The surface this antibody covers is a patch of strands and loops on a PKD domain-containing protein from Methanococcoides vulcani. It mixes acidic side chains and a lysine with threonines and hydrophobic residues.

Target sequence: YTVNLTVSNGNGTDTQIKTNYITVIESVMPVADFTANVTEGIAPLTVAFTDNSTDAISWAWDIDDNGTVDYTTQNPVHTYTIPGLYTVNLTVSNGNGTDTKTITDYITVIEPVMPVADFTANVTEGIAPLTVA

Starting antibody Fv: VH: EVQLQESGPSLVKPSQTLSLTCSVTGDSVSSGRWSWIRKFPGNKLEYMGYIDHDGDTYYHPSLKSRISITRDTSKNQHYLQLSSVTTEDTATYYCANTKRGYWGEGTLVTVSA VL: DIVLTQSPATLSVTPGDSVSLSCRASQSVDVKLHWYQQKSHESPRLLIKYVSQLQSGIPSRFSGSGSGTDFTLSINSVETEDFGMYFCQQTKSLPYTFGGGTKLEIK

H: and L: mark heavy- and light-chain residues, numbered sequentially along each chain, and residues without a prefix belong to the target. All structures and binding effects here are computed, not measured.

At the start, the heavy chain covers L85 and the stretch from K101 to Y106, with H:H53 against I103 and Y106. The light chain covers E40, I42 and the stretch from T108 to V113, with L:Y50 hydrogen-bonding to E40 and resting on T108 and I110. Each step mutates the template, meaning the best design so far.

After H:D54→T, the antibody is predicted to bind far more loosely. The aspartate, in CDR-H2, forms a salt bridge with K101. Threonine has no charge to offer the lysine, which may be part of the problem, but the variant has no reliable pose to inspect. The template stands.

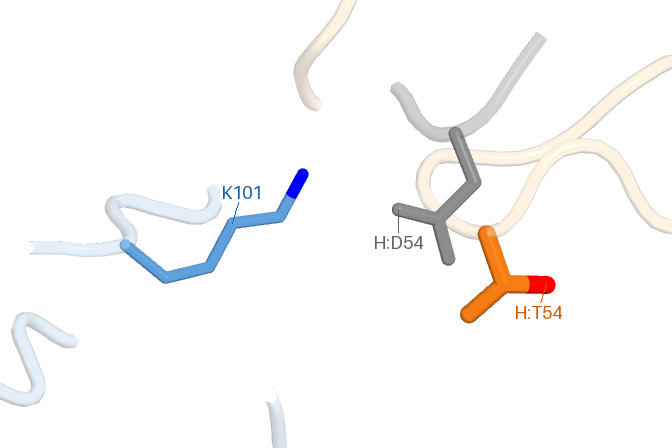
H:D54→T beside K101, with the old side chain in gray, the new one in orange and the target in blue. Only one of the repeated predictions is pictured each time, with dashes for its possible hydrogen bonds; some don't hold up in repeat predictions, and the text doesn't count them.

For binding to the target, H:S30→A/H:S31→T/L:Q53→T is predicted to be beneficial. In CDR-H1, H:T31 keeps the serine's hydrogen bond to T104, adds a backbone-to-backbone bond with it and leans against T102. H:30 makes no lasting contact either way. In CDR-L2, L:T53 hydrogen-bonds to E111, which the glutamine only rested against, while nearby L:V31 loses touch with I42. No single mutation can take the credit, and all three enter the template.

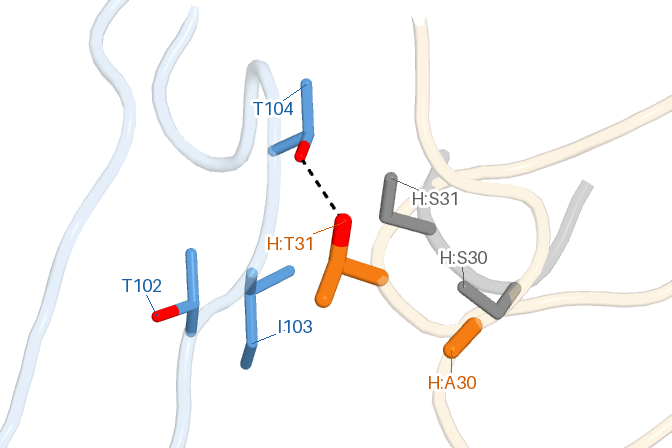
H:S31→T and H:S30→A with T102, I103 and T104.

Once H:K99→M is made, the antibody is expected to grip much more loosely than the template. This CDR-H3 lysine hydrogen-bonds to the backbone of D105. Methionine has similar reach but no charge or donor group, a plausible reason why no convincing complex emerges. The lysine stays.

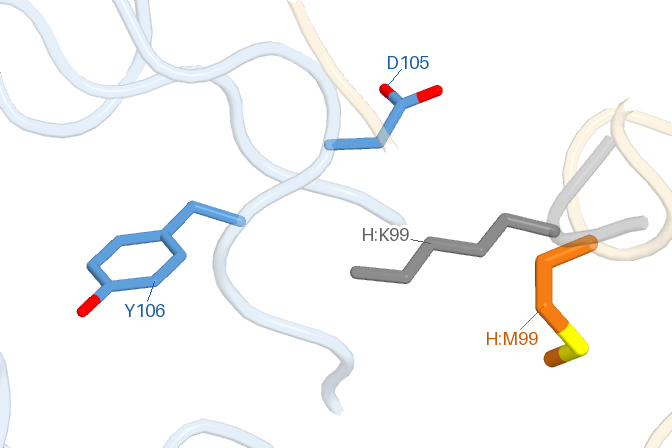
H:K99→M laid onto the earlier design's pose, near D105 and Y106.

The variant H:R100→G shows a large loss of predicted affinity. The arginine, also in CDR-H3, lies against L85 and D105 and forms a salt bridge with the latter. Glycine removes the whole side chain and may loosen the loop too. Its binding mode is uncertain, and it is discarded.

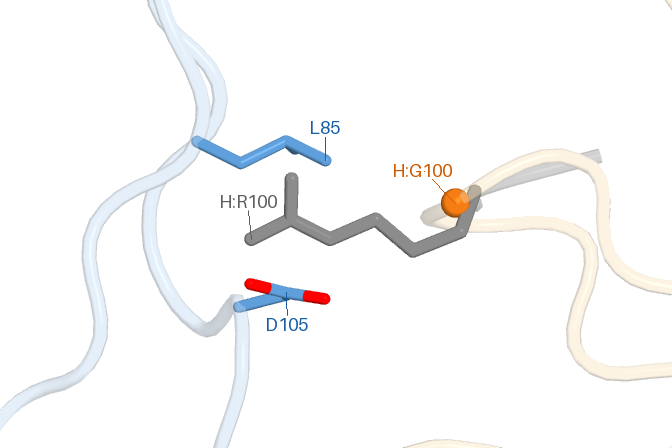
H:R100→G laid onto the earlier design's pose, with L85 and D105.

Versus the template, L:K32→Y is predicted to bind far worse. This CDR-L1 lysine, which simply touched E40 at the start, forms a salt bridge with it in the current template. A bulky, neutral ring probably suits that acidic spot poorly, although the variant cannot be placed with confidence. The template keeps its lysine.

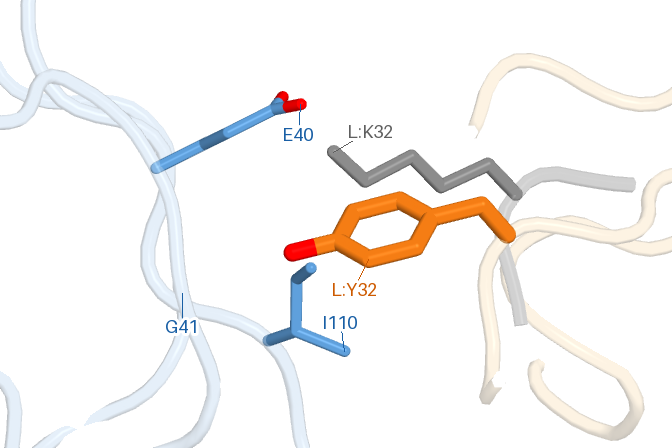
L:K32→Y with E40, G41 and I110.

After H:D54→S, modelled binding is much looser. The template's aspartate pairs with K101 but also sits near the like-charged D33. Serine would remove both the attraction and the repulsion, and it yields no dependable pose. Since it fares as threonine did, branching alone seems an unlikely culprit, and the aspartate remains.

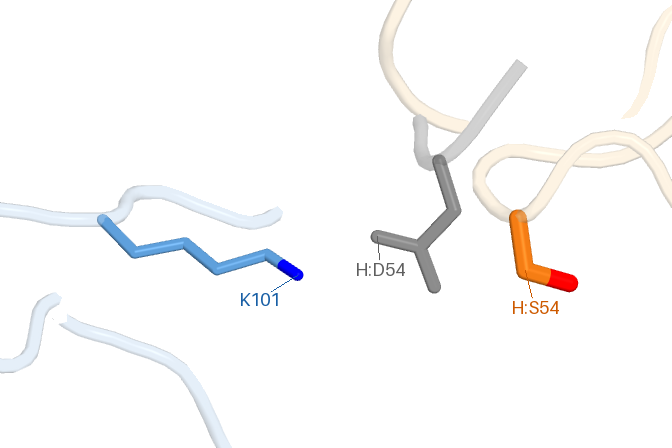
H:D54→S beside K101.

For binding, L:T53→Y is computed to be very harmful. The threonine hydrogen-bonds to E111. Tyrosine also has a hydroxyl, but carries it at the end of a long, rigid ring that may not fit here. With no trustworthy pose, that remains an inference, and the mutation is dropped.

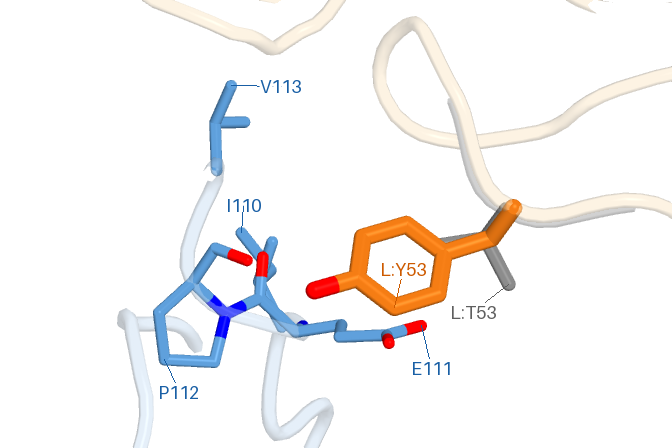
L:T53→Y laid onto the earlier design's pose, alongside I110, E111, P112 and V113.

With H:T31→Y in place, the predicted grip is far weaker than the template's. Tyrosine still touches T104, but the hydrogen bonds to it and the contact with T102 are gone. L:V31 regains I42, apparently too little to compensate, so the threonine stays.

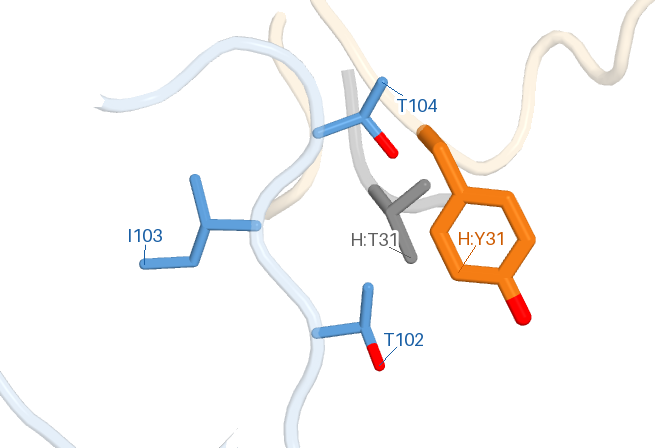
H:T31→Y with T102, I103 and T104.

The variant H:T31→I brings a steep drop in predicted affinity. Isoleucine is branched like threonine, but it is larger, lacks the hydroxyl and gives no credible pose. Taken with the tyrosine result, this suggests that the spot beside T102 and T104 suits a small hydrogen-bonding residue. The template is unchanged.

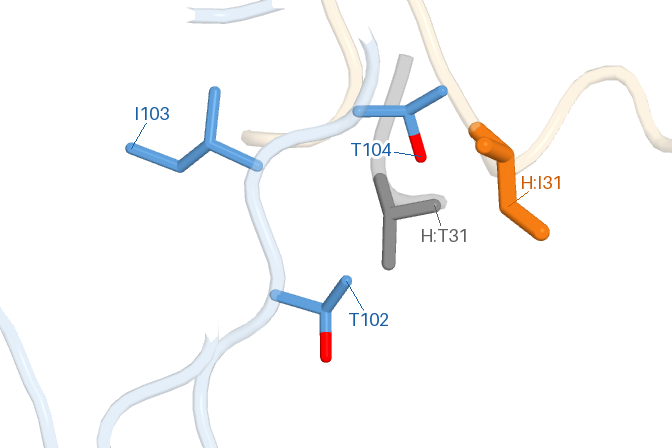
H:T31→I with T102, I103 and T104.

Compared with the template, L:S52→Q is predicted to bind better. The CDR-L2 serine only grazes V113, whereas glutamine hydrogen-bonds to the backbone of P112. Its extra length probably brings a donor within reach of the target's loop. This mutation is carried forward.

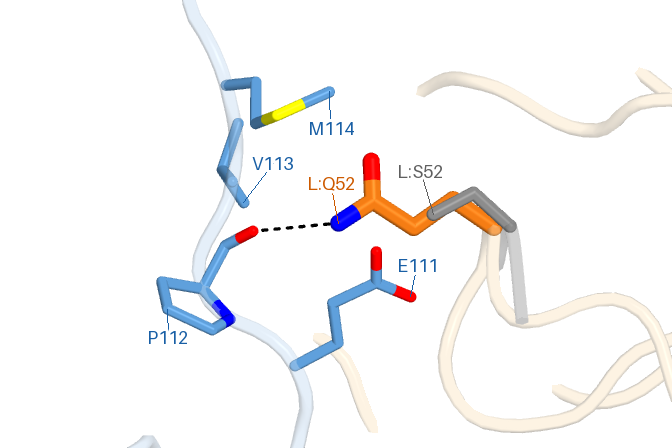
L:S52→Q with E111, P112, V113 and M114.

After H:G32→A, the antibody is expected to bind more tightly. Glycine at this CDR-H1 position hardly reaches T104, while alanine settles against it, its methyl group presumably filling a small gap. Meanwhile H:D54 loses both its salt bridge to K101 and its closeness to D33, so that bridge may not fully explain the earlier results at H:54. The alanine joins the template.

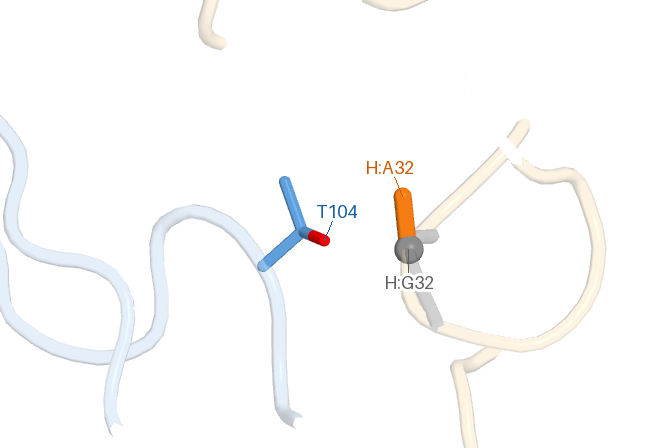
H:G32→A beside T104.

The predicted effect of H:K99→W on binding is severely harmful. Tryptophan rests against D105 without the lysine's hydrogen bond to its backbone, and the antibody shifts on the target. The H:D54 bridge to K101 returns but does not rescue it. As with methionine, hydrophobic bulk seems a poor substitute for the lysine, which is retained.

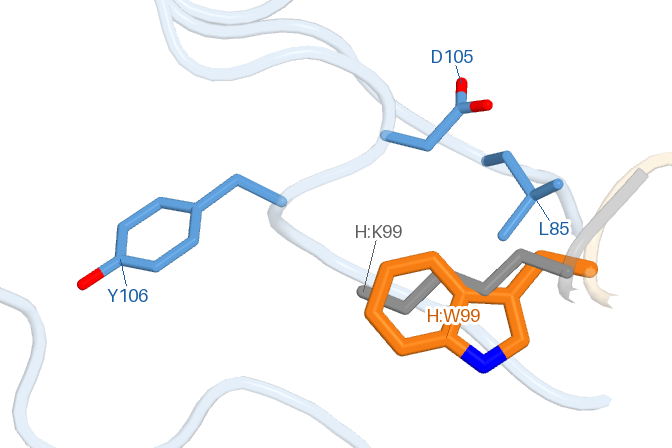
H:K99→W with L85, D105 and Y106.

Once L:D30→L is made, the modelled grip is about as tight as the template's. Neither residue at this CDR-L1 position holds a contact with the target, which may be why losing a charge matters so little. The mutation is not adopted.

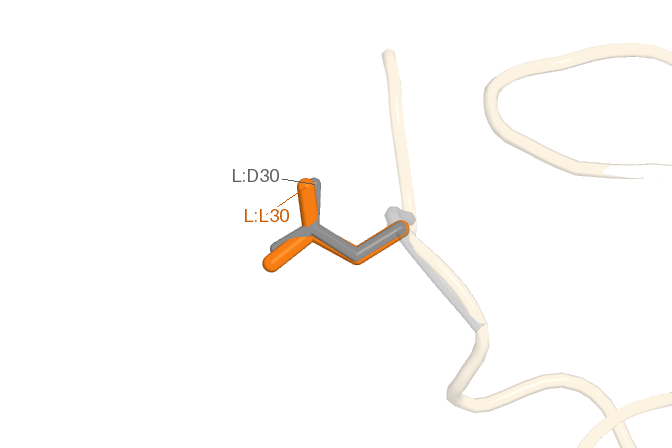
L:D30→L, with no target residue close enough to draw.

The variant L:V29→I is roughly level with the template in predicted affinity. Both side chains, also in CDR-L1, lack a lasting target contact. Over on the heavy chain, H:D54 again pairs with K101 and approaches D33, with no evident net benefit. The valine stays.

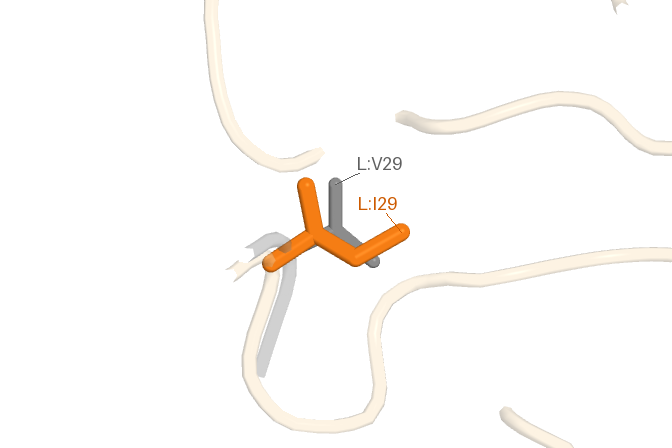
L:V29→I, with no target residue near enough to show.

Versus the template, H:T98→L is predicted to bind about equally well. Although it neighbours H:K99 in CDR-H3, this position does not consistently engage the target with either side chain. H:D54 regains its contacts with K101 and D33 here too, and the template is left as it is.

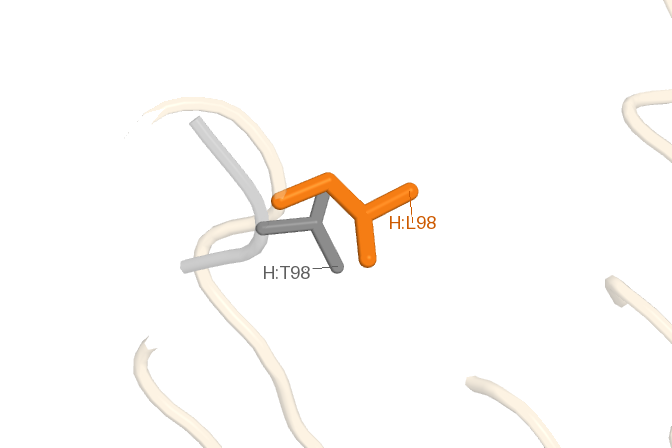
H:T98→L, with no target residue within drawing range.

The best design overall is H:S30→A/H:S31→T/H:G32→A/L:S52→Q/L:Q53→T. It is predicted to bind far better than the starting antibody, with a confidently modelled interface.

Final sequence: VH: EVQLQESGPSLVKPSQTLSLTCSVTGDSVATARWSWIRKFPGNKLEYMGYIDHDGDTYYHPSLKSRISITRDTSKNQHYLQLSSVTTEDTATYYCANTKRGYWGEGTLVTVSA VL: DIVLTQSPATLSVTPGDSVSLSCRASQSVDVKLHWYQQKSHESPRLLIKYVQTLQSGIPSRFSGSGSGTDFTLSINSVETEDFGMYFCQQTKSLPYTFGGGTKLEIK

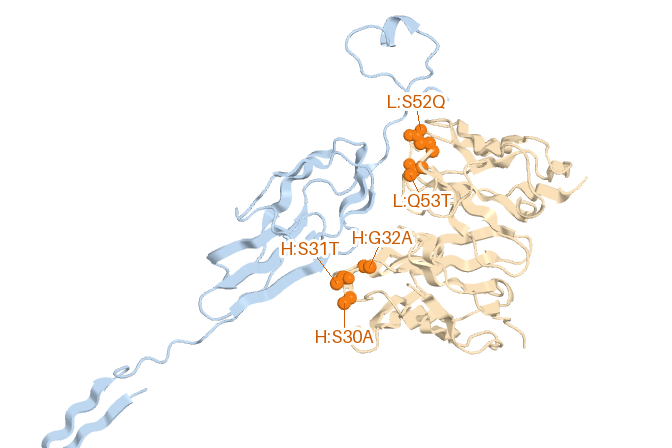
The whole final complex, with the target in pale blue, the antibody in pale orange and side chains that differ from the start as orange spheres.

On the heavy chain, the predictions favor a close, polar fit around T104 and D105. That means a small hydroxyl-bearing residue at H:31, alanine at H:32, lysine at H:99 for the D105 backbone, and arginine at H:100 for its charge and for L85. H:H53 adds contact with I103, though no step tests it. Aspartate at H:54 is preferred to serine or threonine, even though its salt bridge is absent from the final model.

On the light chain, they favor hydrogen bonds to the loop from E111 to V113. Glutamine at L:52 reaches the backbone of E111 and P112 and lies against V113, while a compact threonine at L:53 bonds to E111. The untested L:Y50 and L:V31 cover I110, with the tyrosine also bonding to E40. Lysine is preferred to tyrosine at L:32, although its E40 contact does not persist in the final model either.

The changes to avoid, by these predictions, are removing the CDR-H3 positive charges and putting aromatic or hydrophobic bulk in place of the polar residues at H:31, H:99, L:32 and L:53. The hydrophobic swaps at L:29, L:30 and H:98, which make no stable target contact, appear tolerated but bring no predicted gain.